Editing a Minibinder Against Bacteriohemerythrin

The target is bacteriohemerythrin from Rhodocyclales, a member of a family of helical, iron-containing proteins; the sequence may cover just one domain.

Target sequence: MSTDLFHWTDEFSIGLQEIDEQHKELVELLNQLHVAIKEHHGSTTSRQILDKLADYTRTHFAVEESLMRVSNYPEFATHKQNHEDLIAQVQALQDKLDSGQATITFELLHFLKVWLTRHINEADKRFGAYFVEAGGASKWSDHVEQAMKKRKWWWKFW

Starting binder, 65 residues: DDEDDEDSEKRRRILEKILEIIEKLYRIAREMLRRSKDPEERKILRMIMRILIKDIIIVIKKIFQ

Computed backbone of the complex, before any changes:
């Protein structure tokens, strides 16, 4: 059995449960893209997965940036710039795919894997340590989780 | 037909205003926690802050849907 491109381990945890869950979703999307390319699922399928990955990345970065703002994270500006640089590169690739000037390749996958691995282990872990030390939650009690499930019910109207 | 851009933009603007309110509430709770010396008050404030973090995340996900 071939191994996944990116194997999640608890060593990637930054100490924030909700962010760790988002990082796992990004890893899953990268692995899905890898399978689509490796098994020749076609350019339409590979493009759909890349687009989902790009969309989720934008959402994920917005979440991190919000938490950095509300905690007054000293490295916020540098961290946000790193986010913007990746987003710009992904958008440029998407534009070239639309014009037929590029294809989705294993080199792209390797770039994204390396970028994500480094970003999580270096930049995101520094933020996670800062956020936990500033009084943020590293893990949620069962009571908090149950309260959040009840509150999510009325958010469904949006 | 029912999914025109104006309705989606109005929904996004409302969600962004809600996000601003939740972020402000978090900052207020954080400042209260910084000033509080009462262990029970601190425990409640940390719980409120954790709930607000999850609300921030939920609203952002809805903005990007």
């Amino acid at each position: 059995m071939s191994t996944d491109l990116f194997h999640w381990t608890d060593e990637f945890s930054i100490g924030l449960q909700e962010i760790d869950e988002q990082h796992k979703e990004l890893v899953e999307l990268l692995n899905q893209l890898h399978v689509a390319i490796k098994e020749h699922h076609g350019s339409t399928t590979s493009r759909q997965i890349l687009d989902k990955l790009a969309d989720y990345t934008r959402t994920h970065f917005a979440v991190e940036e919000s938490l950095m703002r509300v905690s007054n994270y000293p490295e916020f500006a540098t961290h946000k710039q790193n986010h913007e640089d990746l987003i710009a590169q992904v958008q440029a690739l998407q534009d070239k795919l639309d014009s037929g000037q590029a294809t989705i390749t294993f080199e792209l996958l390797h770039f994204l894997k390396v970028w994500l691995t480094r970003h999580i282990n270096e930049a995101d872990k520094r933020f996670g340590a800062y956020f936990v030390e500033a009084g943020g939650a590293s893990k949620w009690s069962d009571h908090v989780e149950q309260a959040m499930k009840k509150r999510k019910w009325w958010w469904k109207f949006w | 037909d029912d999914e025109d851009d104006e309705d989606s933009e109005k929904r996004r603007r409302i969600l962004e205003k809600i996000l601003e309110i939740i972020e402000k509430l978090y900052r207020i709770a954080r400042e209260m926690l910084r000033r509080s010396k009462d262990p029970e008050e601190r425990k409640i404030l940390r719980m409120i802050m954790r709930i607000l973090i999850k609300d921030i995340i939920i609203v952002i996900k809805k903005i990007f849907q």

The site is a mostly helical surface, including target E18 and the stretch from R58 to S71, together with the target's tryptophan-rich tail. The binder meets it with two helices. All structures and binding outcomes here are computed predictions, and none comes from an experiment.

Each design is compared with the baseline, the best design so far, and its edits carry forward only if it becomes the new baseline. Edited residues are always the binder's, and the residues they touch are the target's.

What happens with D55W+I57Q? In the binder's second helix, D55 forms a salt bridge with target R151, and I57 rests against E18 and V63.

Prediction: The pair is expected to hurt greatly, and no reliable binding pose emerges. Tryptophan may be too bulky here, or glutamine too polar beside target V63; the two effects cannot be separated.

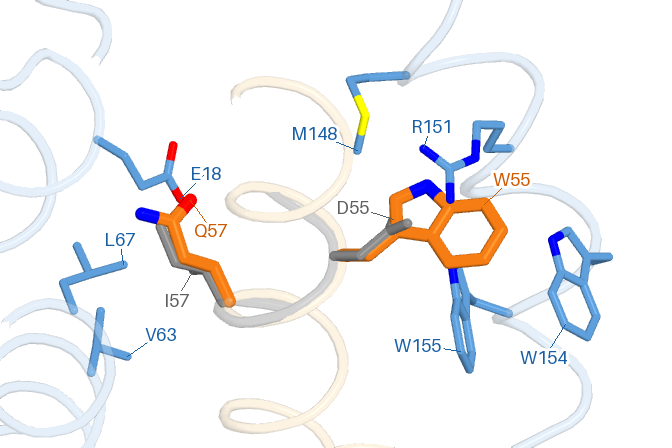
D55W+I57Q overlaid on the baseline pose near target E18, V63 and R151, with old side chains gray, new ones orange and target residues blue. In every panel, a dashed line is a polar contact in that particular model; a bond that most other predictions lack is treated as absent in the text.

How does L15K+R30Y fare? Both sit in the first helix, where L15 grazes target W158 and R30 lies against S71, hydrogen bonding to its backbone.

Prediction: These edits are expected to hurt, leaving the binder's placement uncertain. A rigid ring may fit poorly near target S71, or lysine may disturb the binder's own packing.

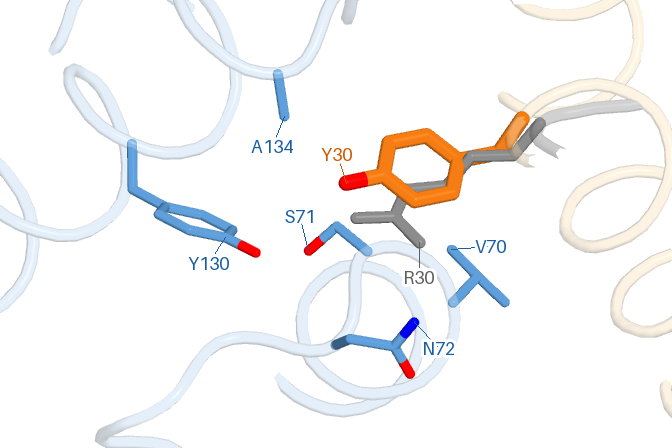
R30Y with target V70, S71 and Y130.

What about K54R+I57A? K54 lies along target W140 and M148 and pairs with the charge of E145, while I57 touches E18 and V63.

Prediction: Expect this to hurt, with no dependable pose. Arginine keeps the positive charge, so suspicion leans toward alanine leaving a gap beside target V63, though neither edit is tested alone.

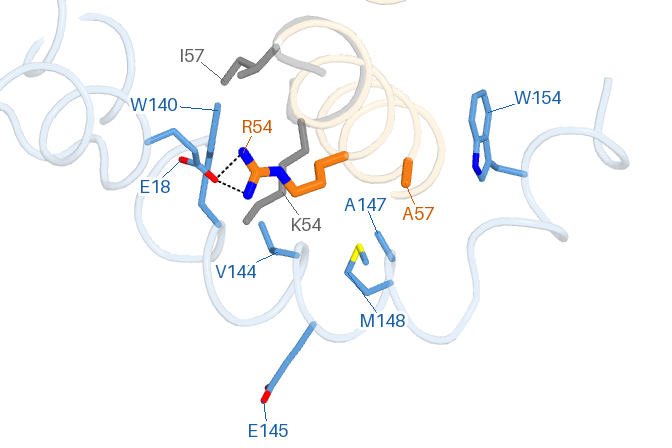
K54R+I57A with target E18, W140, E145 and M148.

What does R11D+I58G do? R11, in the first helix, leans on target W158 and hydrogen bonds to its backbone. I58, in the second, touches W155.

Prediction: It is expected to hurt badly, and the complex has no trustworthy arrangement. Aspartate cannot donate arginine's hydrogen bond, and glycine tends to destabilize helices; either could contribute.

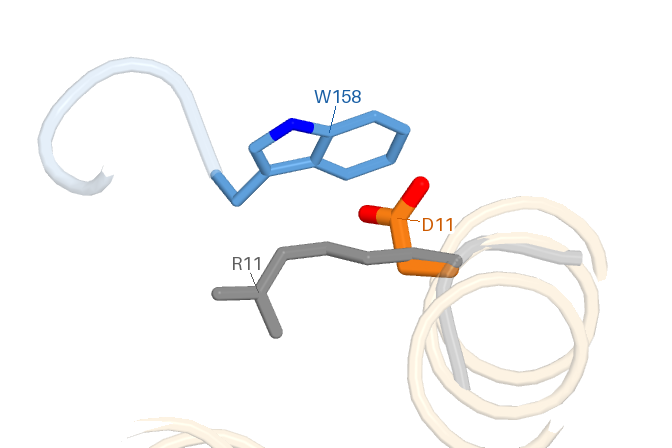
R11D overlaid on the baseline pose beside target W158.

Where does E23R+I60F lead? E23 hydrogen bonds to target S66, forms a salt bridge with R69 and touches V70. I60 sits on A62 and V63.

Prediction: The change is expected to hurt severely, and the binder finds no clear position. Arginine probably repels target R69, and phenylalanine may crowd a spot that suits isoleucine.

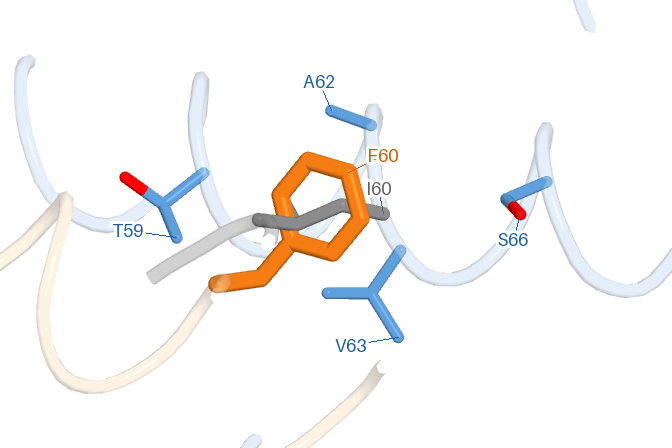
I60F overlaid on the baseline pose near target A62, V63 and S66.

What comes of R46Q+I51K? In the second helix, R46 has no lasting target contact, and I51 touches target M148 and R151.

Prediction: This design is expected to help greatly and becomes the baseline. The pose shifts, putting Q46 against target W140 and K51 against W158. Binder R50 gains a salt bridge to target E18, binder M47 reaches target M148, and binder I56 meets target L67. Meanwhile, binder R11 loses its hydrogen bond to target W158, binder I14 leaves that residue, and binder K54 leaves target W140. Long polar side chains can lie along tryptophan rings, but the gain may come from the whole rearrangement.

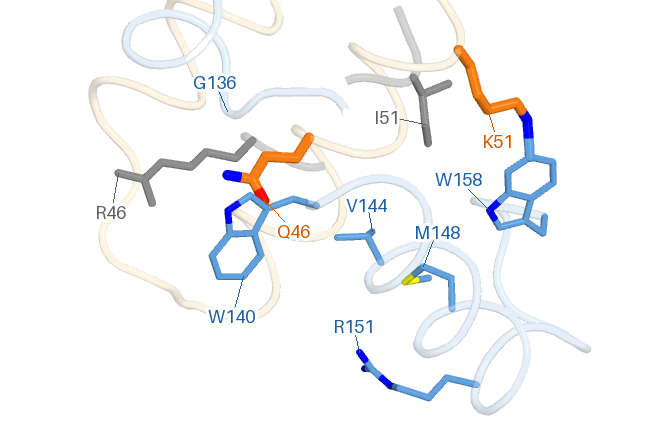
R46Q+I51K with target W140, M148, R151 and W158.

How does the baseline respond to I48V+R50S? I48 has no consistent partner on the target, and R50 holds the salt bridge to target E18.

Prediction: The edits are expected to hurt. V48 just brushes target M148, and S50 touches W140. Serine is short and uncharged, so the lost bridge is a likely cause, although valine may share the blame.

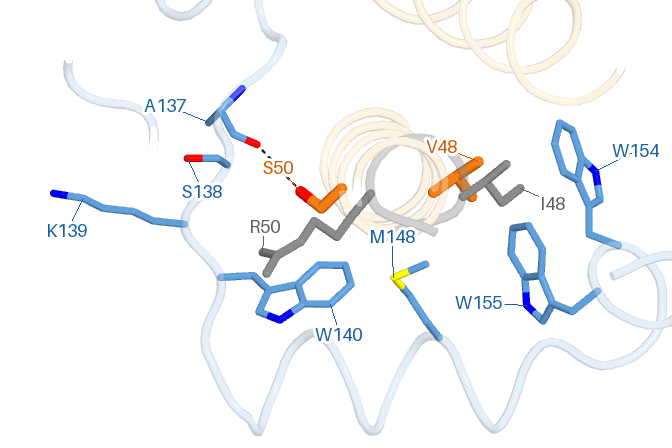
I48V+R50S with target W140, M148 and W154.

What follows from R27K+I57V? R27, in the first helix, rests on target V70, and I57 contacts E18 and V63.

Prediction: They are expected to help, and the baseline takes both. K27 and V57 keep the same partners. Binder R50 adds a hydrogen bond to target Q17, binder K51 reaches target W155, and binder I53 meets target E18, while binder I56 loses target L67. Valine may let the helix settle differently while staying branched and hydrophobic, unlike the glutamine and alanine tried earlier, but lysine could also be responsible.

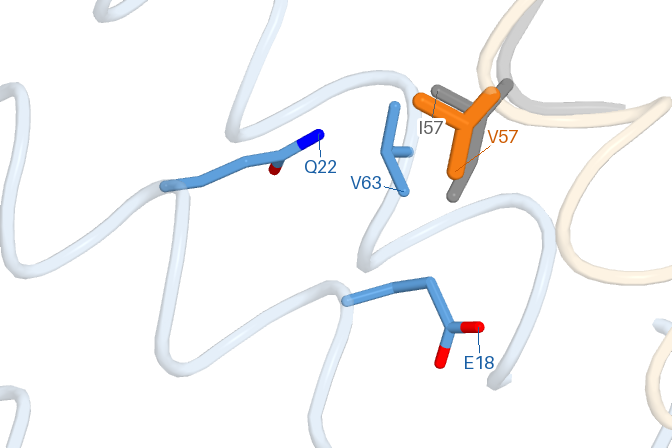
I57V with target E18, Q22 and V63.

What is the effect of L19Y+I60V? L19, in the first helix, lightly touches target S66 and R69, and I60 covers A62 and V63.

Prediction: The pair is expected to hurt a great deal, with no convincing pose. Tyrosine may crowd the target helix, or valine may underfill the space at 60. Both larger and smaller replacements there accompany losses, hinting at a close fit.

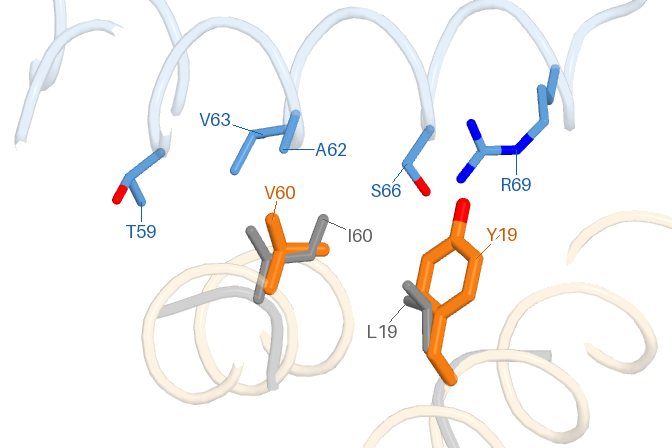
L19Y+I60V overlaid on the baseline pose near target A62, V63, S66 and R69.

And I48V+F64L? I48 now touches target W154, while F64, near the binder's end, lies across R58, T59 and A62.

Prediction: This is expected to hurt sharply. V48 has no stable contact, and L64 retains only target T59. A flat ring probably spans this patch better than leucine does, though the edit at 48 may add to the loss.

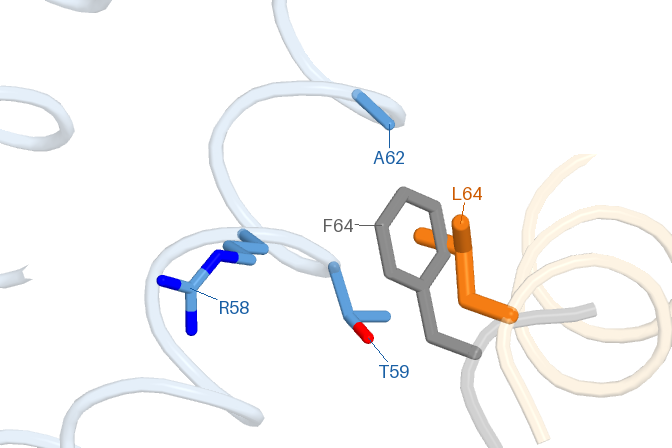
F64L with target R58, T59 and A62.

What does I48L do alone? The isoleucine it replaces rests against target W154.

Prediction: It is expected to make little difference, so the baseline stays. L48 makes no persistent contact, binder R50 loses target W140, and binder K51 loses target W155. These particular contacts with the tail appear dispensable.

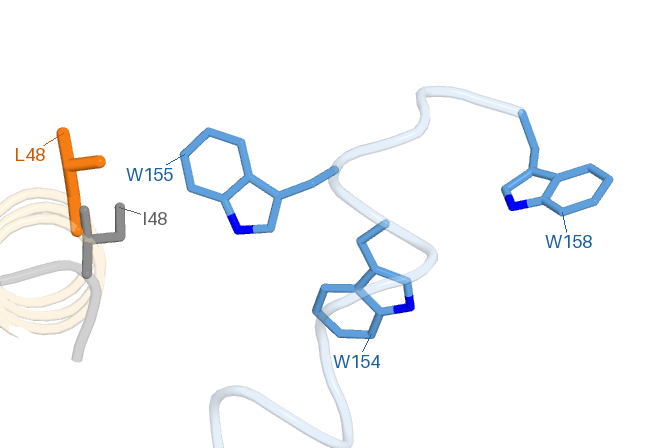
I48L with target W154, W155 and W158.

How does L52Y+I53R turn out? In the second helix, L52 touches target W158, and I53 nestles among E18, L67 and F131.

Prediction: These edits are expected to hurt heavily, and the pose becomes unreliable. Despite the acidic E18 nearby, arginine probably suffers from burial against hydrophobic target L67 and F131. Tyrosine's extra bulk may matter too.

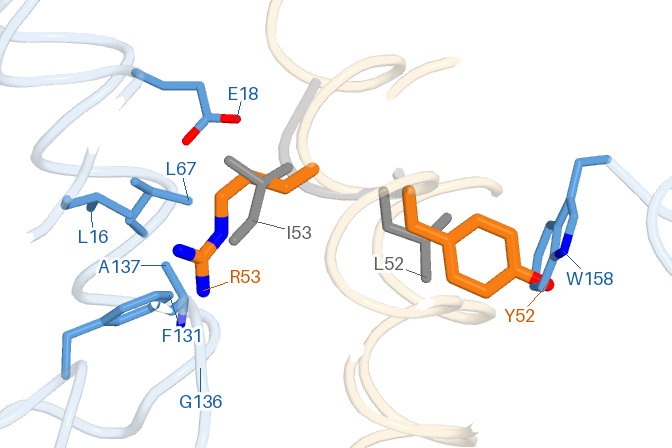
L52Y+I53R overlaid on the baseline pose near target E18, L67, F131 and W158.

What happens with R50L+F64I? R50 hydrogen bonds to target Q17, forms its bridge with E18 and touches W140. F64 spans R58, T59 and A62.

Prediction: The design is expected to hurt greatly. L50 lies against target A137, K139 and W140, and I64 keeps only T59. The new hydrophobic contacts apparently cannot make up for losing both the polar links and the ring.

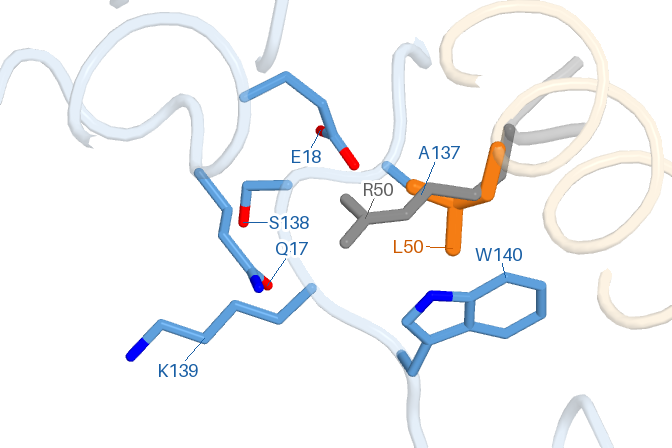
R50L with target Q17, E18, A137 and W140.

What about R30V+I48L? R30 touches target S71 and hydrogen bonds to its backbone, and I48 contacts W154.

Prediction: The pair is expected neither to help nor to hurt appreciably, and is not kept. V30 skims target A134, L48 has no regular partner, and binder K51 loses target W155. Since I48L alone is also neutral, the hydrogen bond from R30 seems optional.

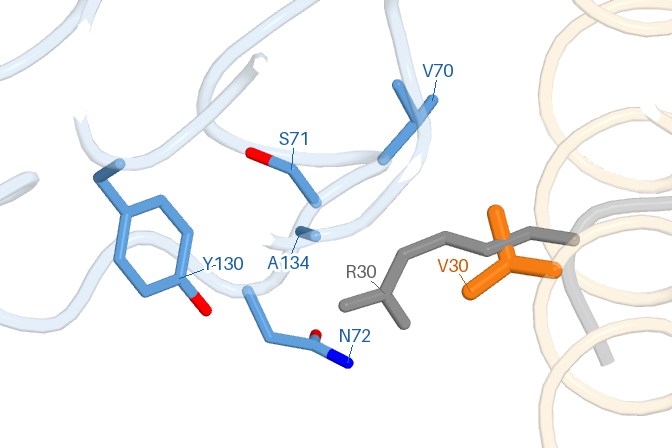
R30V with target S71, Y130 and A134.

How does I44G+F64A fare? I44, in the second helix, makes no lasting target contact, and F64 covers target R58, T59 and A62.

Prediction: Expect it to hurt. G44 also stays out of contact, and A64 touches only target T59. Losing the ring is again a plausible cause, and glycine may loosen the helix. The contacts do not explain why this loss is milder than those involving leucine or isoleucine at 64.

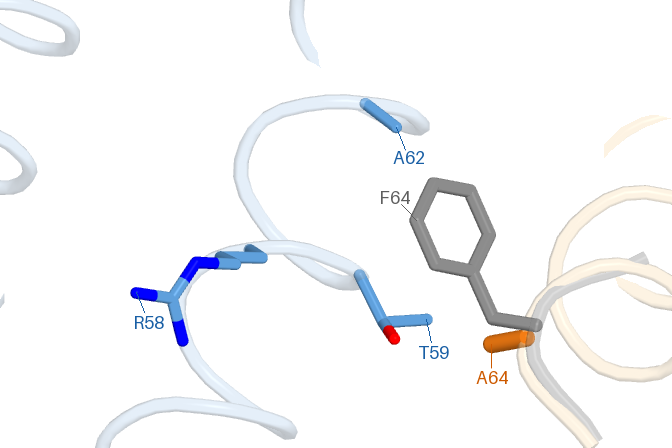
F64A with target R58, T59 and A62.

What does I53V+D55M bring? I53 sits among target E18, L67 and F131, while D55 no longer has a consistent target partner.

Prediction: The edits are expected to help, giving a new baseline. V53 keeps the same neighbors, and M55 makes no steady contact. Binder I56 regains target L67, while binder K51 loses target W155. Valine may fit more closely, or methionine, which suits helices better than aspartate, may stabilize the binder.

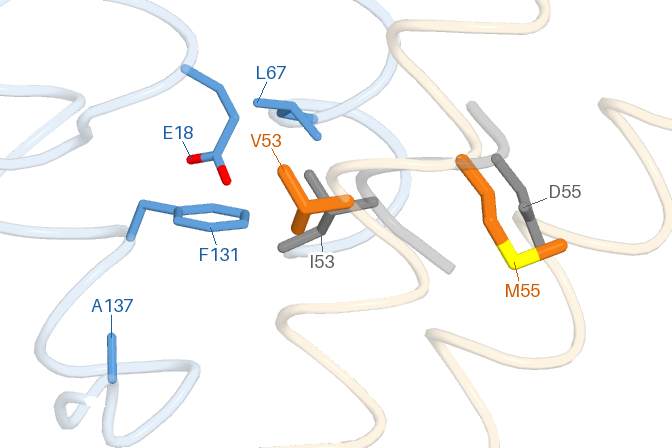
I53V+D55M with target E18, L67 and F131.

Where does R50Y+V53R lead? R50 has a hydrogen bond to target Q17 and a salt bridge to E18, and V53 touches E18, L67 and F131.

Prediction: This is expected to hurt badly, with no credible pose. Tyrosine cannot form the salt bridge, and arginine again brings charge to a largely hydrophobic spot. Both are plausible causes.

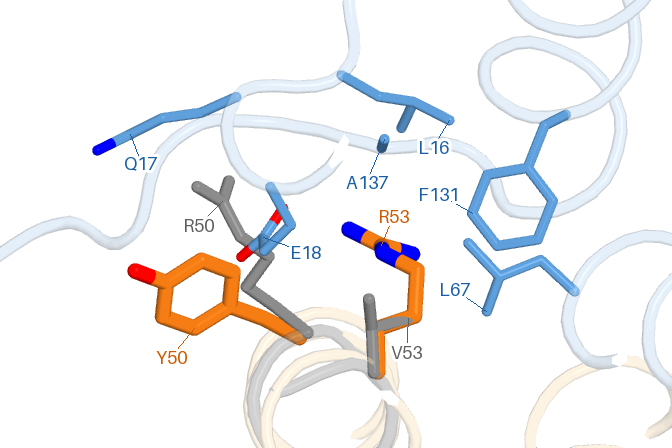
R50Y+V53R overlaid on the baseline pose near target Q17, E18, L67 and F131.

What does L25R do? L25, in the first helix, has no regular contact with the target.

Prediction: This single edit is expected to help and joins the baseline. R25 lies against target F157, binder M32 also gains that partner, and binder E41 reaches target W153. Arginine's long chain and flat, charged end suit an aromatic ring, and may help seat the target's tail against the binder.

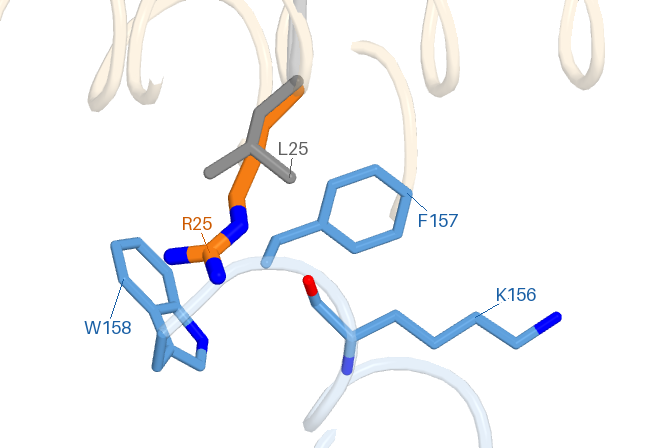
L25R with target K156, F157 and W158.

What comes of I14K+I58K? Neither I14, in the first helix, nor I58, in the second, now has a persistent target contact.

Prediction: Binding is expected to stay about the same, and the baseline is unchanged. Neither lysine engages the target, though binder R50 picks up target A137. These positions probably tolerate charge because they lie outside the current interface.

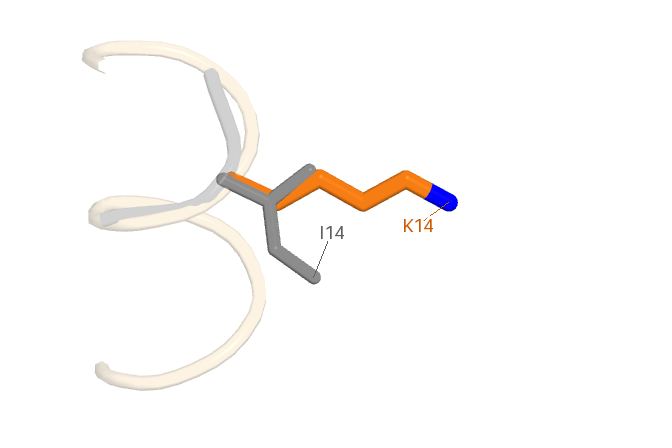
I14K, with no target residue close enough to be drawn.

The best design overall carries L25R+R27K+R46Q+I51K+I53V+D55M+I57V. It is predicted to bind far better than the start, and its interface is modelled with confidence.

Final binder: DDEDDEDSEKRRRILEKILEIIEKRYKIAREMLRRSKDPEERKILQMIMRKLVKMIVIVIKKIFQ

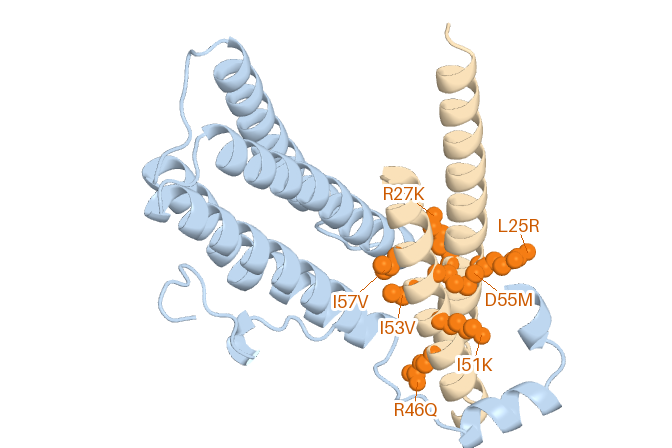
The whole final complex, with the target pale blue, the binder pale orange and side chains that differ from the start as orange spheres.

What does this target want from a binder? The predictions favor a hydrophobic strip on the second helix: valine at binder 53 against target L67 and F131, isoleucine at 56 against L67, valine at 57 beside E18, isoleucine at 60 over A62 and V63, and phenylalanine at 64 across R58, T59 and A62. They also favor complementary charges, with binder R50 facing target E18 and binder E23 facing target R69.

For the target's aromatic tail, they favor long side chains: binder R25 on target F157, and binder K51 against target W140 and W158, introduced together with Q46. In the final model, binder M32, I44, M47 and I48 add hydrophobic contact with the tail. Binder positions 14 and 58 accept lysine in the shifted pose, 30 accepts valine and 48 accepts leucine.

The predictions argue against arginine at binder 23 or 53, removing the charge at 50, alanine or glutamine at 57, resizing 60, losing the ring at 64, and glycine within the helices. These warnings all come from paired edits, so each is an inference; among the gains, only L25R is isolated.